The target was eukaryotic translation initiation factor 4E-1A, an animal protein that recognizes the cap of messenger RNA.

Target sequence: MATAEPETSTNPSNSEEKNEENEQQIVSLEDYIKHPLQNRWALWFFKNDKSKTWQANLRLISKFDTVEDFWALYNHIQLSSNLMSGCDYSLFKDGIEPMWEDERNKRGGRWLITLSKQQRRADLDRFWLETLLCLVGEAFDDHSDDVCGAVVNIRTKGDKIAIWTTDYENKDAIVHIGRVYKERLGVPPKVIIGYQSHADTATKSGSTTKNKFVV

Starting sequence of the 64-residue minibinder: MRYTIDPRSGVEVDVDDLTPESLRELYAELRAHHPSERRARIRFYLAVAAADPRALELLRRFRV

Predicted structure:
């Protein structure tokens, strides 16, 4: 008979057990809550299928607003270097569409990183991840409020990564974002990166590569 | 193996020494270089998980 150990009973008074269990449950629930990000983000995918409209080629993959959900998504999707040419990933703040016609984008611009074909193997995936971390981690201090999103383009002529900001006239924000971004990517100081307004990029004479800012 | 988690301050995580105590000490060091608690906390969780996914799982079990 197992009644020889009533003192090994794990039932102190019910109110004490309930209090301890409630405190442990509260701590345990807090131990399992996810860690919130500053913003909710939306990841989009674009695949260039010429039989479809541009809008039909653009798809929302998922939204997230926690550290855990960001990593779960990132670890689940294809690396940019494994995408077919003509594909894009875009990460934008919730409510901002990944197109320069969006109200928050149309007066904005981008810090553009142009990669050589060889850099797809060496740099593309680490640069894209660092770009994502800059966005979701609010790496630009108060100027992270000017960030709209980022885009990676997979192209046979050379891949591109860009951070989009909301207002090409906000010089202090743009320059701060560019300097921090360049440092985070590990781009050598001698290498110059440029910022271009979306309006200039979108013109019909669209051969302009003039940078409004450089860092 | 050590990984820089905050280039501005040079703070590094040692992925061979992941304990509640070491993670709290690491966060305190990073926090001292960042005035915003919210941004420091977000950056810390993102960066340590980039260095070792086990760090994020451990952090679900306690608060820094």
């Amino acid at each position: 008979m197992a009644t020889a150990e009533p003192e090994t009973s794990t039932n102190p008074s019910n109110s004490e057990e309930k209090n301890e269990e409630n405190e442990q449950q509260i701590v345990s629930l807090e131990d399992y809550i996810k860690h919130p990000l500053q913003n909710r983000w939306a990841l989009w995918f674009f695949k260039n299928d010429k039989s479809k409209t541009w809008q039909a080629n653009l798809r929302l993959i998922s939204k997230f607003d926690t550290v855990e959900d960001f990593w779960a998504l990132y670890n689940h999707i294809q690396l940019s270097s494994n995408l077919m040419s003509g594909c894009d990933y875009s990460l934008f703040k919730d409510g901002i569409e990944p197109m320069w016609e969006d109200e928050r984008n149309k007066r904005g611009g981008r810090w553009l990183i142009t990669l050589s074909k060889q850099q797809r193997r060496a740099d593309l995936d680490r640069f894209w991840l660092e770009t994502l971390l800059c966005l979701v981690g609010e790496a630009f201090d108060d100027h992270s409020d000017d960030v709209c999103g980022a885009v990676v383009n997979i192209r046979t002529k050379g891949d591109k990564i860009a951070i989009w900001t909301t207002d090409y006239e906000n010089k202090d924000a743009i320059v701060h974002i560019g300097r921090v971004y360049k440092e985070r990517l590990g781009v050598p100081p001698k290498v110059i990166i440029g910022y271009q307004s979306h309006a200039d990029t979108a013109t019909k004479s669209g051969s302009t590569t003039k940078n409004k800012f450089v860092v | 193996m050590r990984y820089t988690i905050d280039p501005r301050s040079g703070v590094e995580v040692d992925v061979d020494d992941l304990t509640p105590e070491s993670l709290r000490e690491l966060y305190a060091e990073l926090r001292a270089h960042h005035p915003s608690e919210r941004r420091a906390r977000i950056r810390f969780y993102l960066a340590v998980a980039a260095a070792d996914p086990r760090a994020l799982e451990l952090l679900r079990r306690f608060r820094v």

The site on the target centred on a hydrophobic patch formed by V67, F70, W71, L133 and V136. Beside it ran a loop bearing H35, L37 and Q38, and around it lay acidic residues, including E68, E130, E138, D141 and D142. The starting binder laid its second helix across the patch, with further contacts from its third helix and an early loop.

Nothing was measured in a lab: every structure and outcome here was computed.

## Variant 1: R39->Q

Carrying R39->Q, the predicted complex appeared less stable than that of the starting design, the initial working design. R39, on helix 2, had rested against target E138 and D141 and formed a salt bridge with D142. The variant could not be placed reliably. Glutamine is shorter and neutral, so this acidic cluster probably lost a useful countercharge.

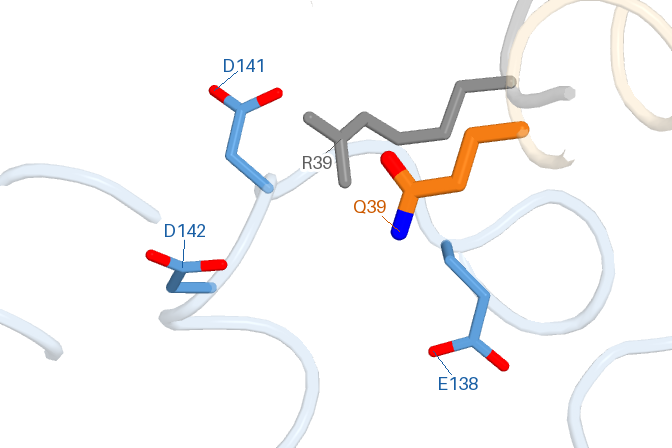
R39->Q beside target E138, D141 and D142, with the old side chain gray, the new one orange and target residues blue. Dashes in these pictures mark polar contacts in a single prediction; only those that persist from model to model count as bonds in the text.

## Variant 2: L46->M

The binder with L46->M was predicted to underperform the working design. L46, on helix 2, had nestled among target V67, F70, L133 and V136. No dependable pose emerged with methionine. It is also hydrophobic, but unbranched and more flexible, which suggested that this patch was sensitive to shape.

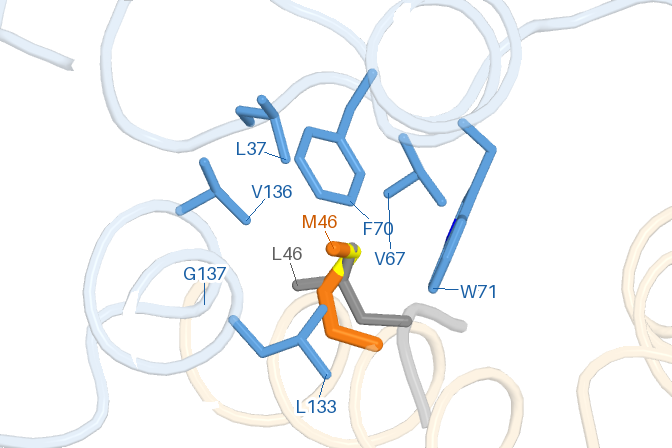
L46->M among target V67, F70, W71, L133 and V136.

## Variant 3: Y45->H

By the model's reckoning, Y45->H gave a weaker binder than the working design. Y45, on helix 2, had lain against target H35 and V67. The variant's placement was uncertain, but the smaller, more polar histidine ring may have covered that surface less well.

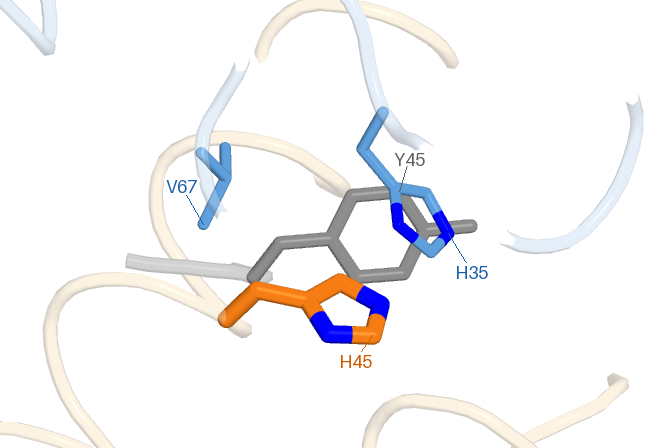
Y45->H next to target H35 and V67.

## Variant 4: A49->E

With A49->E, predicted engagement of the target waned. The methyl group of A49, on helix 2, had sat against target W71, and the variant found no convincing pose. Glutamate probably brought unwelcome bulk and negative charge to the tryptophan ring.

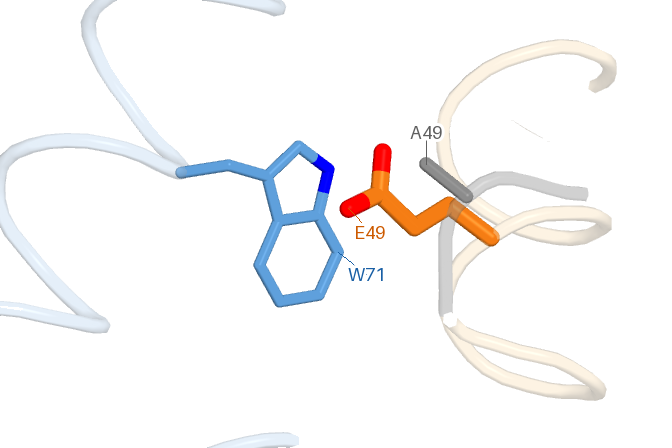
A49->E next to target W71.

## Variant 5: R43->K

The substitution R43->K brought a decline in predicted binding. R43, on helix 2, had been close to the like-charged target R184, and the variant's pose was unresolved. Lysine kept the charge, so that contact did not explain the result. Arginine's longer reach and richer hydrogen bonding may have mattered.

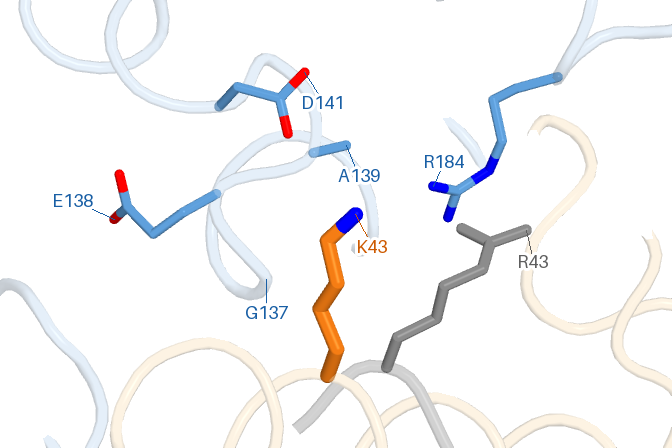
R43->K near target G137, E138, D141 and R184.

## Variant 6: R60->L

Carrying R60->L, the modelled complex appeared less stable than the working design's. R60, on helix 3, had leaned on target E68 and formed a salt bridge with it. The variant had no trustworthy pose. Leucine cannot pair with a carboxylate, and probably suited this acidic edge poorly.

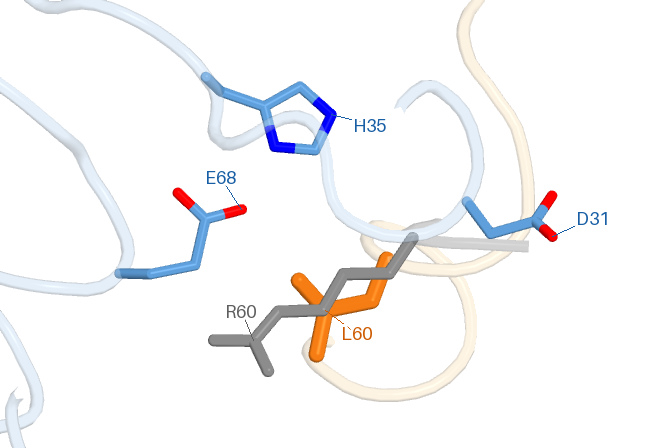
R60->L near target D31, H35 and E68.

## Variant 7: L56->Y

The binder with L56->Y fell short of the working design in the prediction. L56, on helix 3, had fitted against target V67 and E68. Tyrosine's contacts could not be established, but its large, rigid ring may have been hard to accommodate there.

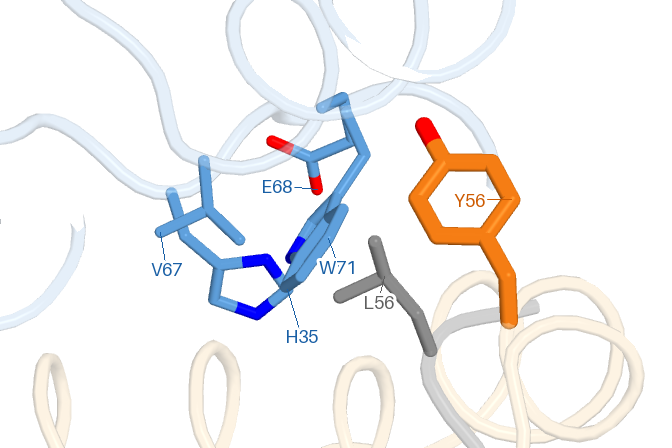
L56->Y near target V67, E68 and W71.

## Variant 8: R61->L

The model rated the R61->L variant a weaker binder than the working design. R61, on helix 3, had made no consistent contact with the target, and the variant did not dock convincingly. The contacts left this unexplained, although losing a positive charge near an acidic surface could have contributed.

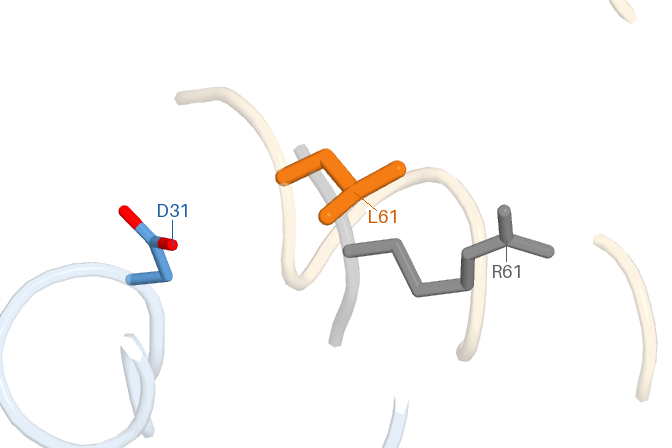
R61->L near target D31.

## Variant 9: L46->K

Computed engagement of the target weakened with L46->K. Leucine had been surrounded by target V67, F70, L133 and V136, and lysine yielded no reliable pose. Like methionine, it lacked leucine's branched shape, and burying its charge probably carried a further cost.

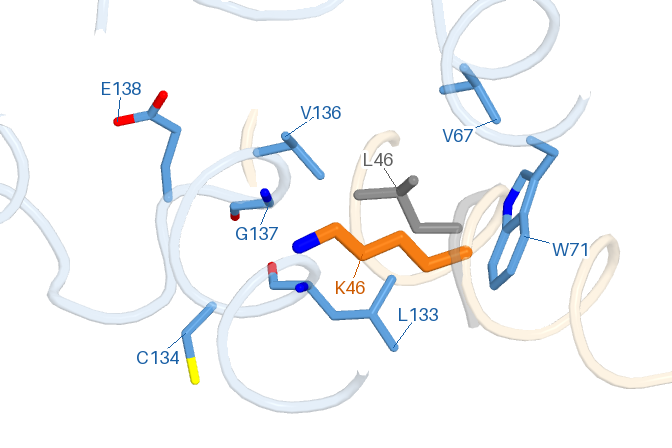
L46->K, with the variant laid onto the earlier design's pose, near target V67, W71, L133 and V136.

## Variant 10: A50->R

The substitution A50->R produced a large improvement in predicted binding. A50, on helix 2, had touched only target W71. Arginine kept that contact, extended onto L133 and formed a salt bridge with E130. It seemed well suited to the patch's rim, where its long stem could cover hydrophobic surface while its charged tip reached an acid. Elsewhere, binder R8 gained a salt bridge with target E183. This became the working design.

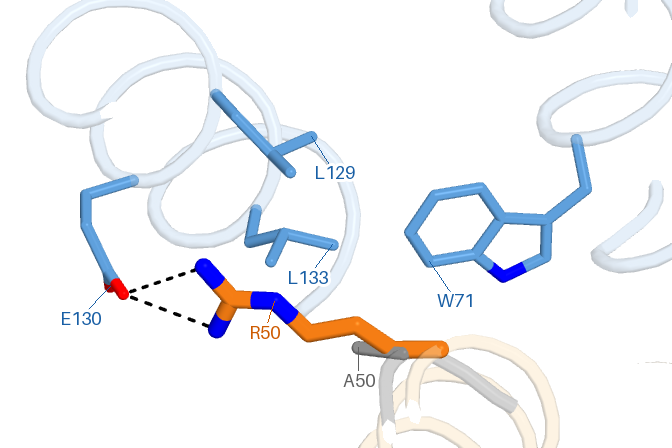
A50->R with target W71, L129, E130 and L133.

## Variant 11: L56->F

Carrying L56->F, the predicted complex appeared far less stable than the new working design's. Leucine had contacted target V67 and E68, whereas phenylalanine lay against E68 and W71. Binder R63 picked up target I33, but binder R8 lost its bridge to E183. Taken with tyrosine, this suggested that an aromatic ring fitted position 56 less well than leucine.

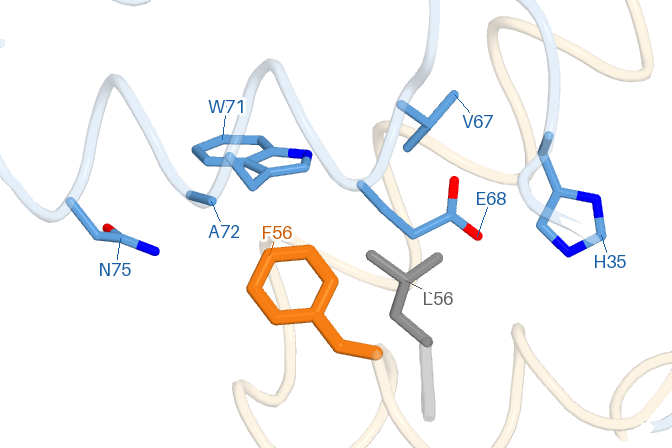
L56->F near target V67, E68 and W71.

## Variant 12: S22->Q

The binder with S22->Q was predicted to perform far below the working design. Neither side chain at this helix 1 position contacted the target consistently, yet the pose shifted. Binder R39 and R60 gained salt bridges to target D141 and E68 respectively, while binder R8 lost E183. These contacts did not account for so large a drop.

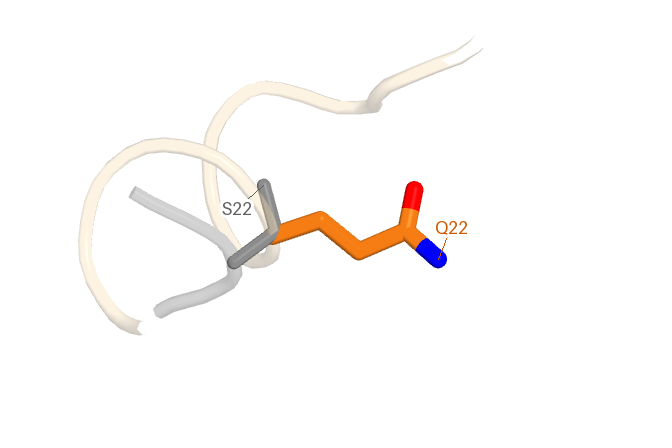
S22->Q, with the old binder laid onto the new pose and no target residue close enough to be drawn.

## Variant 13: R8->N

By the model's reckoning, R8->N made a weaker binder than the working design. From the early loop, R8 had formed a salt bridge with target E183, which asparagine only grazed. The shorter, neutral side chain probably lacked both the reach and the charge for that pairing.

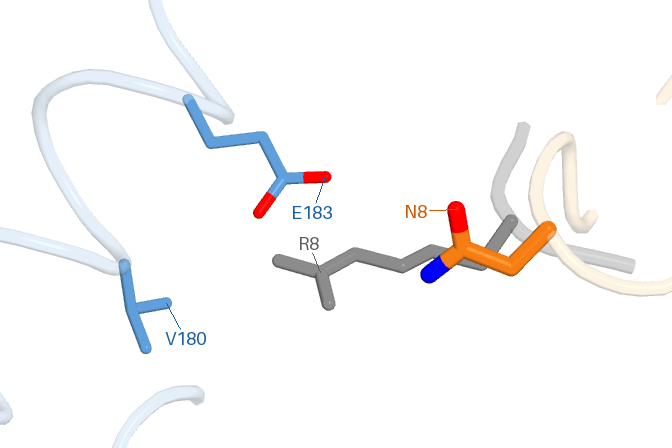
R8->N near target V180 and E183.

## Variant 14: R61->K

With R61->K, predicted engagement of the target persisted about unchanged. R61 had only brushed target E30 and D31. In a shifted pose, lysine brushed T10 instead. Set beside the earlier leucine variant, this hinted that charge mattered more here than any particular contact. The working design kept R61.

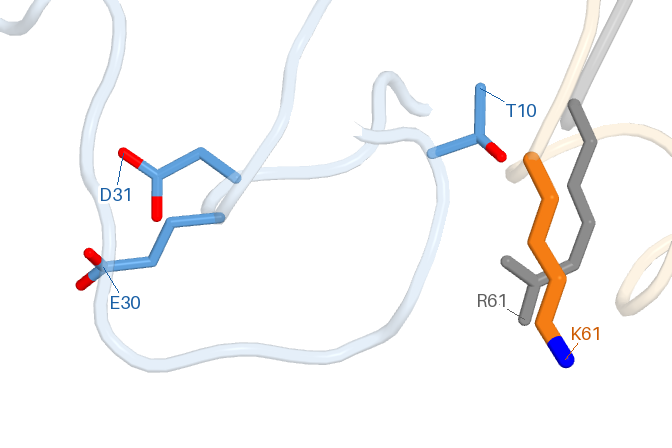
R61->K near target T10, E30 and D31.

## Variant 15: R60->I

The substitution R60->I led to a decline in computed binding. In the working design, R60 lay against target E68. Isoleucine kept that contact and added Y32, but binder L56 came away from target V67 and E68. As with leucine, a short hydrophobic side chain seemed a poor replacement for arginine beside this acid.

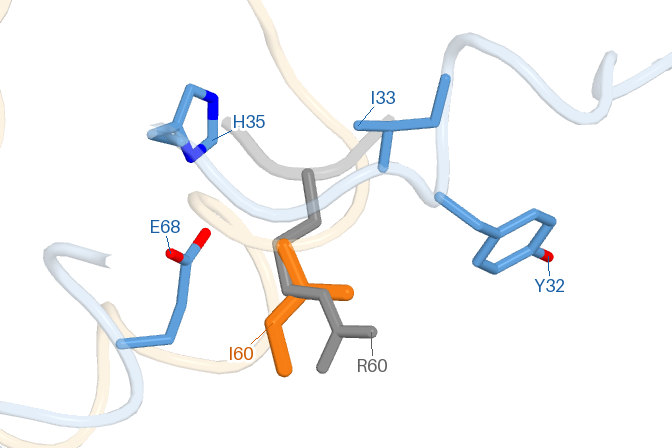
R60->I near target Y32, H35 and E68.

## Variant 16: L46->V

Carrying L46->V, the modelled complex appeared far less stable than the working design's. L46 had contacted target V67, F70, W71, L133 and V136, with a backbone hydrogen bond to W71. No credible pose was found with valine, which was probably too short to fill the space and is also less favorable in helices. Every replacement at this position pointed to a need for leucine's size and shape.

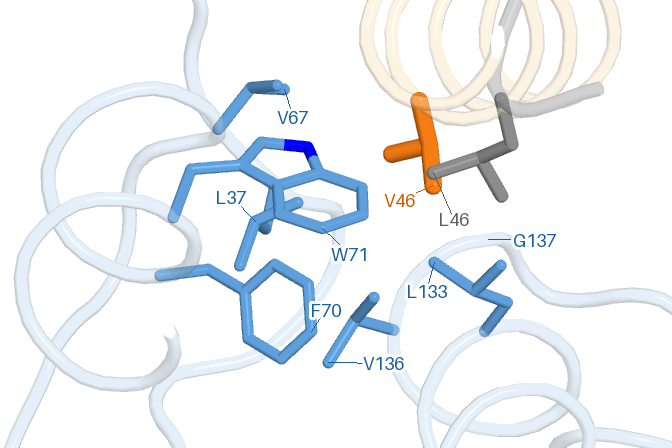
L46->V among target V67, F70, W71, L133 and V136.

## Variant 17: P7->R

The binder with P7->R was predicted to outbind the working design. Neither proline nor arginine at this loop position held a contact with the target. The neighbouring R8 switched its salt bridge from target E183 to D141, and binder R38 lost a hydrogen bond to target Q38. The benefit was presumably indirect, perhaps from a freer loop or extra positive charge. This became the working design.

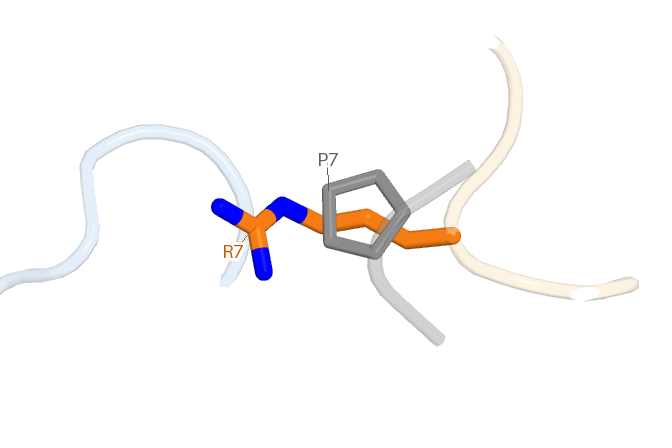
P7->R, with no target residue close enough to be drawn.

## Variant 18: H34->Q

The model judged the H34->Q variant a weaker binder than the working design. This binder loop position had no lasting target contact with either residue. Binder R38 regained its hydrogen bond to target Q38, while binder R8 lost its bridge to D141. That trade may have been unfavorable, but the contacts did not show how the substitution caused it.

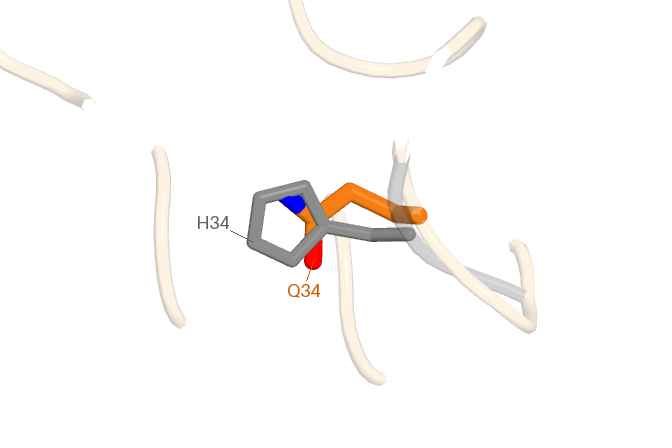
H34->Q, with no target residue close enough to be drawn.

## The final design and the target's preferences

The best design carried A50->R and P7->R. It was predicted to bind far better than the start, with a confidently modelled interface.

Final sequence: MRYTIDRRSGVEVDVDDLTPESLRELYAELRAHHPSERRARIRFYLAVARADPRALELLRRFRV

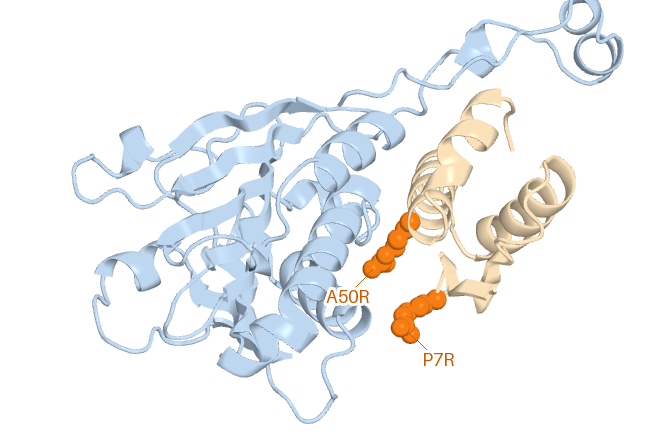
The final complex, with the target pale blue, the binder pale orange and the side chains that differ from the start as orange spheres.

The predictions favored a closely fitted hydrophobic centre. Binder L46 filled the patch of target V67, F70, W71, L133 and V136. Around it, binder Y45 covered target H35 and V67, the small A49 met W71, and L56 lay against E68. Binder I42, never varied, rested on target L37 and Q38.

At the rim, the predictions favored long, positively charged side chains. Binder R50 spanned target W71 and L133 to reach E130, and R39 paired with D141 and D142. Binder R43 paired with target D141 and hydrogen-bonded to the backbone of G137 and E138, while R8 also reached D141 and R60 lay against E68. Away from direct contact, the model preferred arginine at binder position 7, serine at 22 and histidine at 34, and accepted arginine or lysine at 61.

The predictions argued against reshaping binder L46, or placing histidine at 45, glutamate at 49 or an aromatic ring at 56. They also disfavored lysine at 43 and neutral replacements for the arginines at 8, 39, 60 and 61.